A single tryptophan, the only one in the target's sequence, sits on an open face of cold shock protein CspA, with phenylalanines beside it and lysines around the edge. CspA belongs to a family that uses aromatic surfaces of this kind to hold single-stranded nucleic acid. A binder for this face therefore meets flat, greasy rings and positive charge side by side. The binder here is a small helical protein of 82 residues, altered by one or two edits at a time, with each mutant compared to the best version so far, the working design. Every structure and every outcome below is a model's computed opinion of the interface; nothing has been measured at the bench.

Target, cold shock protein CspA: MATGTVKWFNPTKGFGFITPDTGGKDAFVHITDVERAGMPPLVEGQRITYEEVSDAKGLKAVSLSGAD

Starting binder, the first working design: SRERFLRLLERYLDGDIEGGEFVILYEFPRLARRYREGRPIVSEAMLRIARAYANGDASEAGRIFADMSNDELRRMAALVLQ

Computed backbone of the complex, before any changes:
Amino acid sequence: MATGTVKWFNPTKGFGFITPDTGGKDAFVHITDVERAGMPPLVEGQRITYEEVSDAKGLKAVSLSGAD
Amino acid sequence: SRERFLRLLERYLDGDIEGGEFVILYEFPRLARRYREGRPIVSEAMLRIARAYANGDASEAGRIFADMSNDELRRMAALVLQ
Repeated sequence: MATGTVKWFNPTKGFGFITPDTGGKDAFVHITDVERAGMPPLVEGQRITYEEVSDAKGLKAVSLSGAD
Repeated sequence: SRERFLRLLERYLDGDIEGGEFVILYEFPRLARRYREGRPIVSEAMLRIARAYANGDASEAGRIFADMSNDELRRMAALVLQ
């Protein structure tokens, strides 16, 4: 479980990036995971809680929810 | 490969959101390796993406890609076909 801040999100293109609170690599977020969480499109500066999935190519954010 | 990249780009242009995810997660690392190796990169847009990714700024690489118009993407694809 990680918490971070939306760096930018492009709702027309359907993706964006989250800056983790821990510093490390920014996490890619796909609009389908935003929709799956029942959330409106993300906005820059939004606080968010997510699970990190790491594959050979990069870091992806899934299982999104609002942060407290 | 060049053929896989073009197929993914065409999916993205057709509104297939997963096409963009595949480009970012799979093709950007390949471009970054090409850039680090000093190999030529055909398109200025692809060079900017490769450089940003190689410098550890995947979000900037993604932003450059997301900001490209469909006309810019089609011109890039045409250069790759050369």

In the target, the tryptophan is Trp8, and Phe15, Phe17 and Phe28 are the nearby phenylalanines. Lys7, Lys13, Lys57 and Lys60 supply positive charge, while Asp26 is a lone acidic spot.

The first mutant changes glutamate 21 to histidine, and it is a predicted loss. Glu21 sits on the binder's helix 2, where it lies against the target's Phe28 and His30 and forms a salt bridge with Lys60. With histidine the model no longer settles on a trusted placement, so there are no new contacts to read. The likely reason is the missing negative charge opposite a lysine.

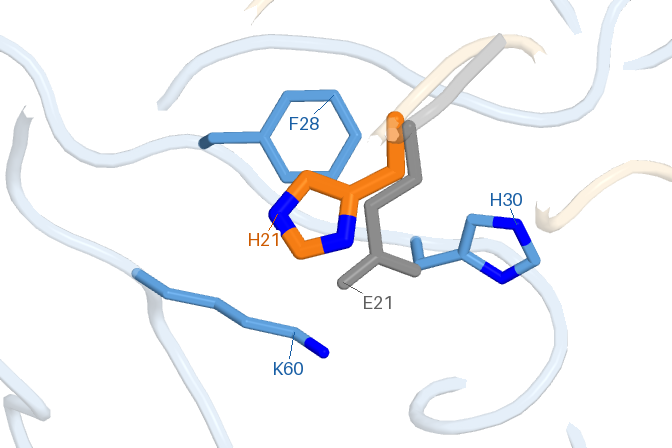
Glutamate 21 to histidine on the binder, old side chain in gray and new one in orange, with the target's Phe28, His30 and Lys60 in blue. These views use one predicted model apiece and draw its polar contacts as dashes; only those that persist from model to model count as bonds in the text.

The next mutant carries two edits, leucine 25 to glutamate and alanine 66 to phenylalanine, and is a large predicted loss. In the working design, Leu25 on helix 2 rests on the target's Phe28, and Ala66 on helix 4 fits against Trp8, Lys13 and Phe15. The mutant has no reliable pose. A charge replacing a greasy side chain and a bulky ring replacing a methyl group could each do harm, and the pair can't say which matters more.

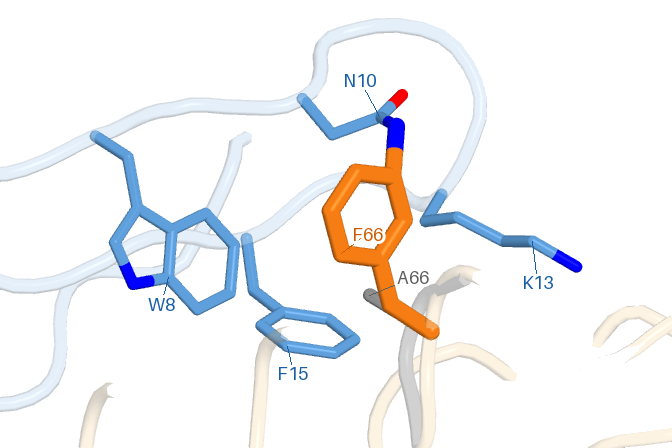
Alanine 66 to phenylalanine, beside the target's Trp8, Asn10, Lys13 and Phe15.

Leucine 25 to valine, tried alone, brings no predicted change, and the working design stays as it is. The leucine touches Phe28 of the target; the valine touches Lys57 instead. Both side chains are greasy, and one modest contact seems to stand in for the other.

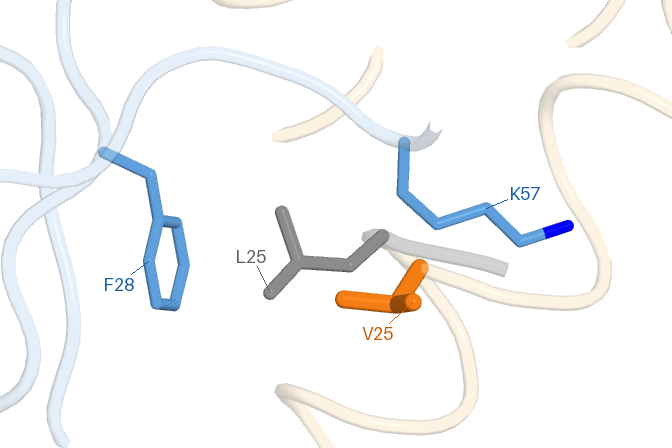
Leucine 25 to valine, near the target's Phe28 and Lys57.

Serine 59 to tyrosine is a predicted loss. Ser59, on helix 4, is a busy small residue: its side chain hydrogen-bonds to the target's Lys7 and Asp26, its backbone hydrogen-bonds to Trp8, and it also touches Phe17. The tyrosine mutant gives no dependable placement. Tyrosine keeps a hydroxyl, so size is the likelier problem.

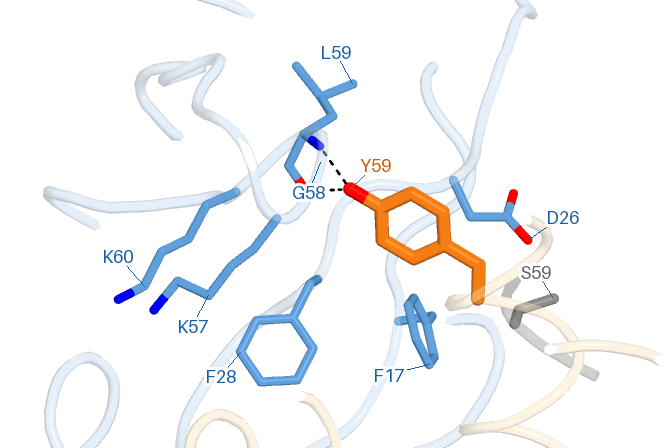
Serine 59 to tyrosine, with the target's Phe17, Asp26 and Lys57 among the residues drawn.

Arginine 63 to methionine makes no predicted difference and is not carried forward. On helix 4, Arg63 lies against the target's Trp8, and the methionine does the same. The positive charge appears to add little here, since a neutral side chain of similar reach keeps the contact.

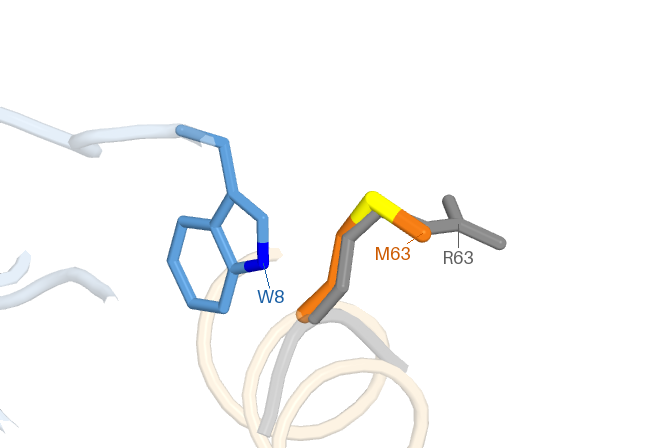
Arginine 63 to methionine, against the target's Trp8.

Leucine 25 to methionine and glutamate 27 to methionine, made together, give a predicted gain, and both edits enter the working design. Met25 leaves Phe28 and lies on the target's Lys57, while residue 27, also on helix 2, has no steady target contact before or after. Elsewhere, the side chain of Ser59 trades its hydrogen bonds to Lys7 and Asp26 for one to Trp8, Glu21 comes to rest on Lys60, and Ile17 on Lys13. The contacts don't show which edit helps, so the credit stays shared.

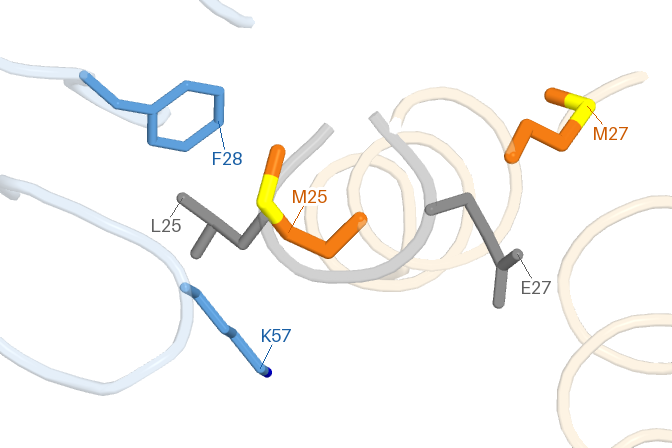
Leucine 25 to methionine and glutamate 27 to methionine, with the target's Phe28 and Lys57.

Leucine 73 to phenylalanine is a predicted loss against this new working design. Leu73, on helix 5, only grazes the target's Lys13, and the phenylalanine has no lasting contact at all. The Ser59 side chain also returns to Lys7 and Asp26, giving up Trp8. That pattern was present in the starting design, so it is hardly a full explanation; the contacts leave this loss mostly unexplained.

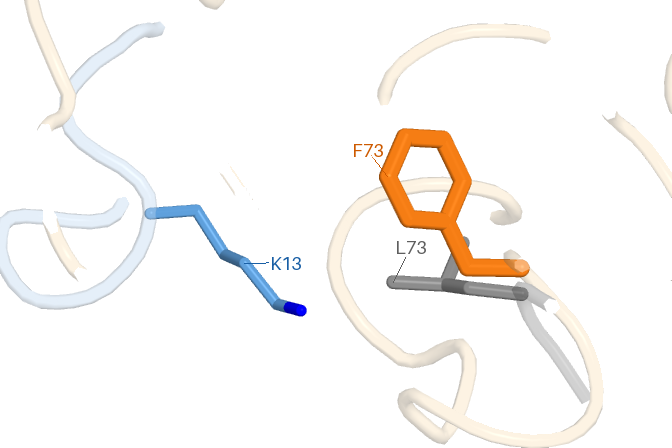
Leucine 73 to phenylalanine, near the target's Lys13.

Methionine 25 to phenylalanine is a predicted gain, and the working design now carries Phe25. The methionine lies on the target's Lys57 alone, whereas the phenylalanine reaches both Lys57 and Phe28. A broad aromatic side chain probably suits this spot because it can cover a greasy ring and the carbon chain of a lysine together.

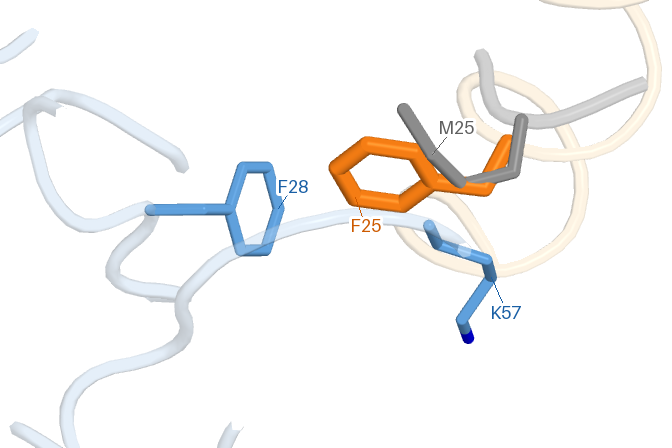
Methionine 25 to phenylalanine, between the target's Phe28 and Lys57.

Serine 59 to arginine is a large predicted loss. At this point Ser59 touches the target's Lys7, Phe17 and Asp26 and hydrogen-bonds to Trp8 through both side chain and backbone. With arginine, the model has no pose it trusts. Asp26 might welcome a positive charge, but Lys7 would not, and the long side chain, like the tyrosine tried earlier, is probably too big for the space.

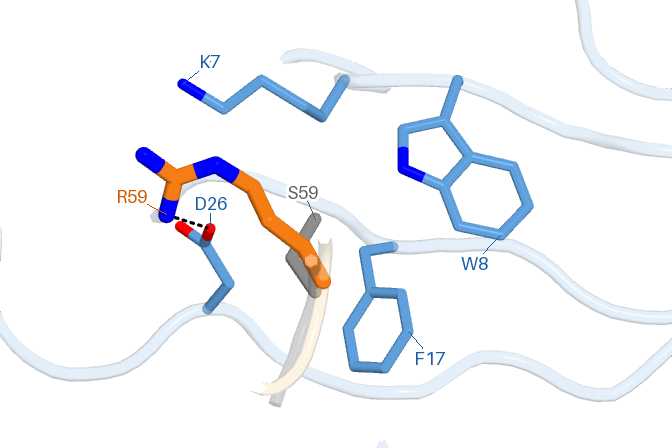
Serine 59 to arginine, among the target's Lys7, Trp8, Phe17 and Asp26.

Alanine 66 to glycine leaves the prediction level, and alanine stays. Ala66 touches Trp8, Asn10, Lys13 and Phe15 of the target. Glycine loses that packing, but its backbone hydrogen-bonds to Asn10 and Lys13. These new bonds may offset the lost methyl group.

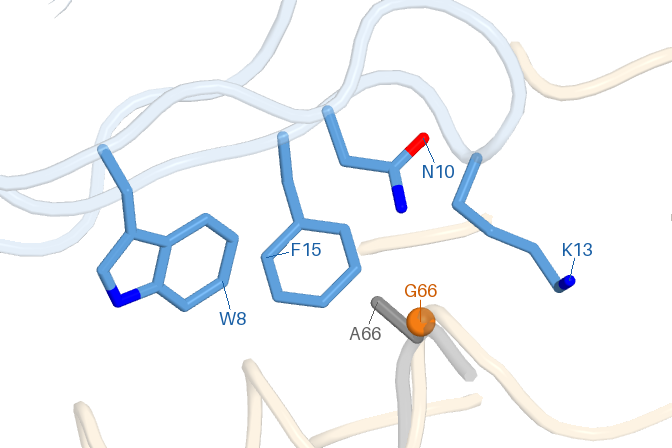
Alanine 66 to glycine, with the target's Trp8, Asn10, Lys13 and Phe15.

Isoleucine 17 to lysine is a predicted gain and joins the working design. Residue 17 is in a loop, against the target's Lys13, Gly14 and Ile31, with a backbone hydrogen bond to His30. The lysine keeps every one of these contacts. Nearby, the backbone of Ala66 gains a hydrogen bond to Lys13, while the side chain of Tyr53 loses one to the backbone of Lys57. A lysine next to a lysine is not an obvious improvement, and the contacts don't really account for it.

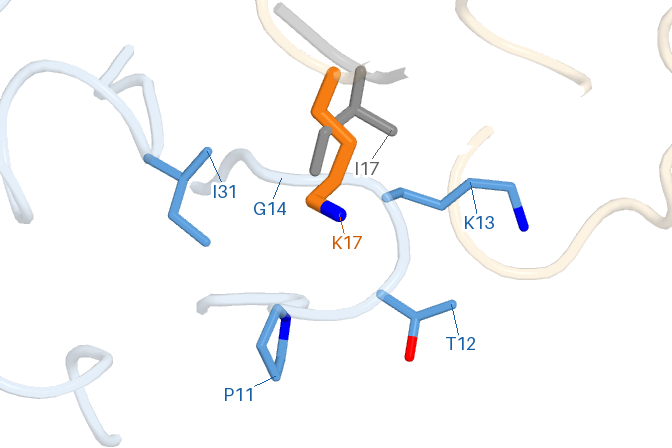
Isoleucine 17 to lysine, near the target's Pro11, Thr12, Lys13, Gly14 and Ile31.

Isoleucine 24 to serine is a large predicted loss. Ile24, on helix 2, rests on two target rings, Phe15 and Phe28. With serine there is no credible placement. The simplest inference is that a small polar side chain can't replace the greasy surface these two phenylalanines need.

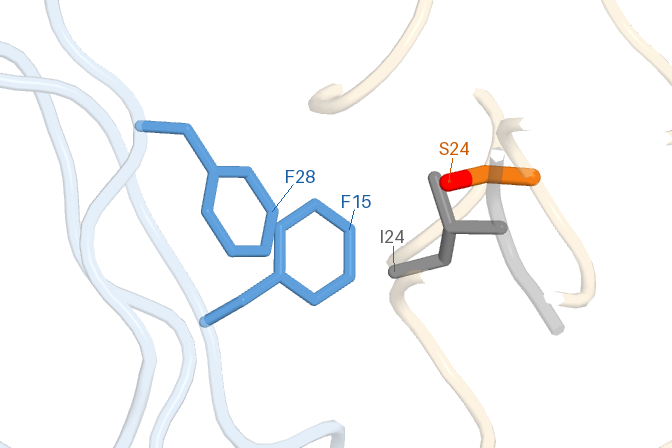
Isoleucine 24 to serine, facing the target's Phe15 and Phe28.

Methionine 68 to phenylalanine shows no predicted change, so the methionine remains. This loop residue meets the target through its backbone, which hydrogen-bonds to Lys13 in both versions. Lys17 picks up a contact with Thr12, with no visible benefit. Since the side chain makes no listed contact, its identity probably matters little.

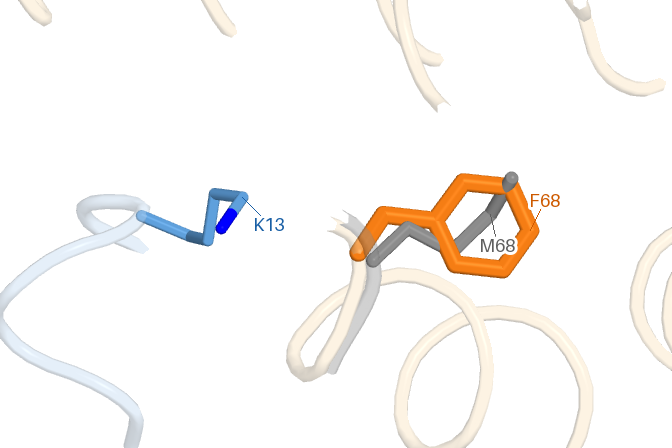
Methionine 68 to phenylalanine, near the target's Lys13.

Glutamate 21 to alanine is a predicted loss. In the working design Glu21 now has salt bridges to both Lys57 and Lys60 of the target and lies against Phe28 and Lys60. Alanine keeps only the touch on Phe28. Losing the negative charge between two lysines is the likely cost, in keeping with the histidine result.

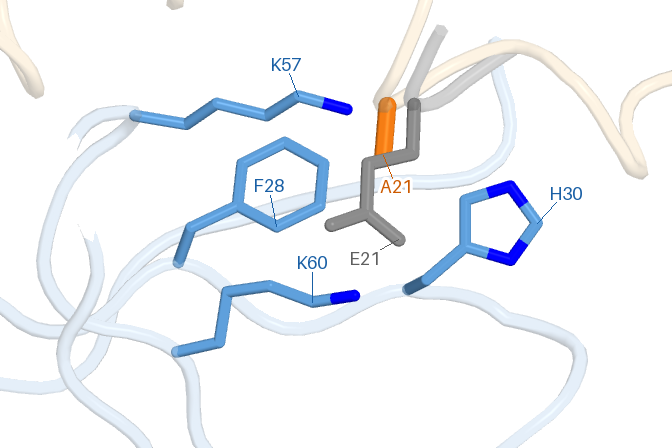
Glutamate 21 to alanine, with the target's Phe28, His30, Lys57 and Lys60.

Tyrosine 12 to phenylalanine is predicted to be neutral, and the tyrosine stays. Tyr12, on helix 1, lies on the target's Lys13 and hydrogen-bonds to that residue's backbone through its side chain. Phenylalanine keeps the packing and gives up the hydrogen bond, while Lys17 gains a contact with Thr12. The ring seems to be enough here.

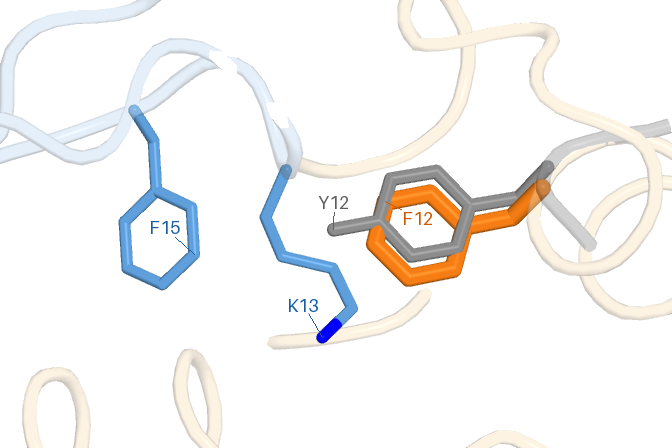
Tyrosine 12 to phenylalanine, near the target's Lys13 and Phe15.

Glutamate 21 to aspartate is a predicted loss, even though the charge is kept. The aspartate still touches Phe28 and holds its salt bridge with Lys60, but the one with Lys57 is gone. Tyr53 regains its hydrogen bond to the Lys57 backbone, which doesn't rescue the mutant. Aspartate is one carbon shorter, so it probably can't serve both lysines.

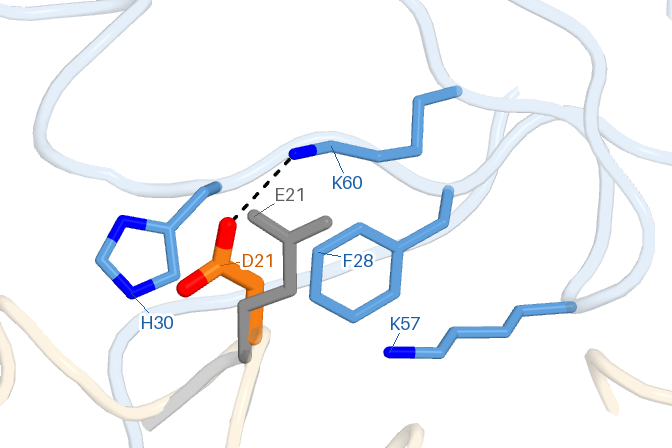
Glutamate 21 to aspartate, with the target's Phe28, His30, Lys57 and Lys60.

Glutamate 18 to threonine and methionine 68 to glutamate, made together, bring no predicted change, and neither is kept. Residue 18, in a loop, only brushes the target's His30 and Thr32 in either form, and residue 68 keeps its backbone hydrogen bond to Lys13. Both side chains look marginal to the interface, though a pair could hide small opposite effects.

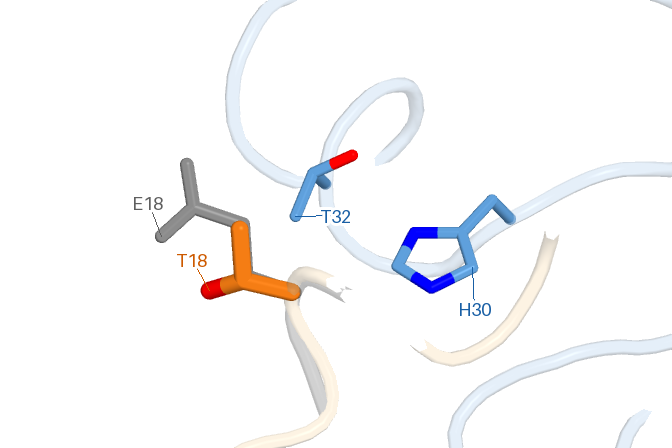
Glutamate 18 to threonine, near the target's His30 and Thr32.

The best design overall is therefore the working design with Lys17, Phe25 and Met27, a large predicted gain over the start, with an interface the model places confidently.

Final binder: SRERFLRLLERYLDGDKEGGEFVIFYMFPRLARRYREGRPIVSEAMLRIARAYANGDASEAGRIFADMSNDELRRMAALVLQ

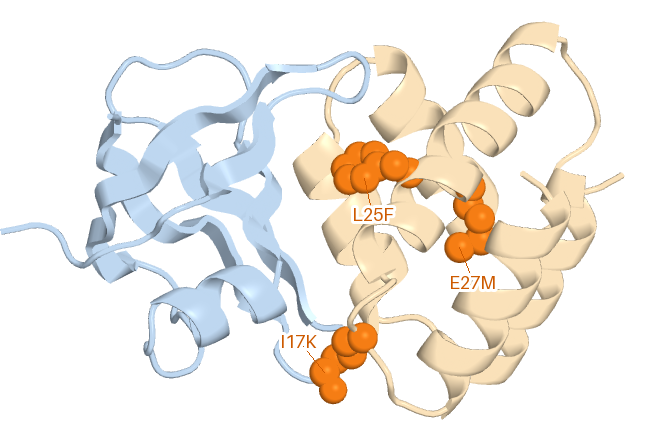
The whole complex, target in pale blue and binder in pale orange, with the side chains that differ from the start as orange spheres.

For this face of CspA, the predictions favor a greasy core with one well-placed negative charge. Position 24 needs a greasy side chain against Phe15 and Phe28. Position 25 favors a broad aromatic one over Phe28 and Lys57; valine and leucine rank level there, and methionine's share in its paired gain is unknown. Position 21 wants glutamate in particular, since histidine, alanine and aspartate all lose. Position 59 should stay small, as both larger replacements fail beside Phe17 and Asp26. Position 66 tolerates alanine or glycine near Trp8, and phenylalanine there is suspect, though it was only tried alongside a second edit. Lysine is favored at 17 for reasons the contacts leave open. Positions 12, 63 and 68 accept the swaps tried, so they are places to adjust other properties. The things to avoid are bulk at 59, a polar side chain at 24, and any loss of charge or reach at 21.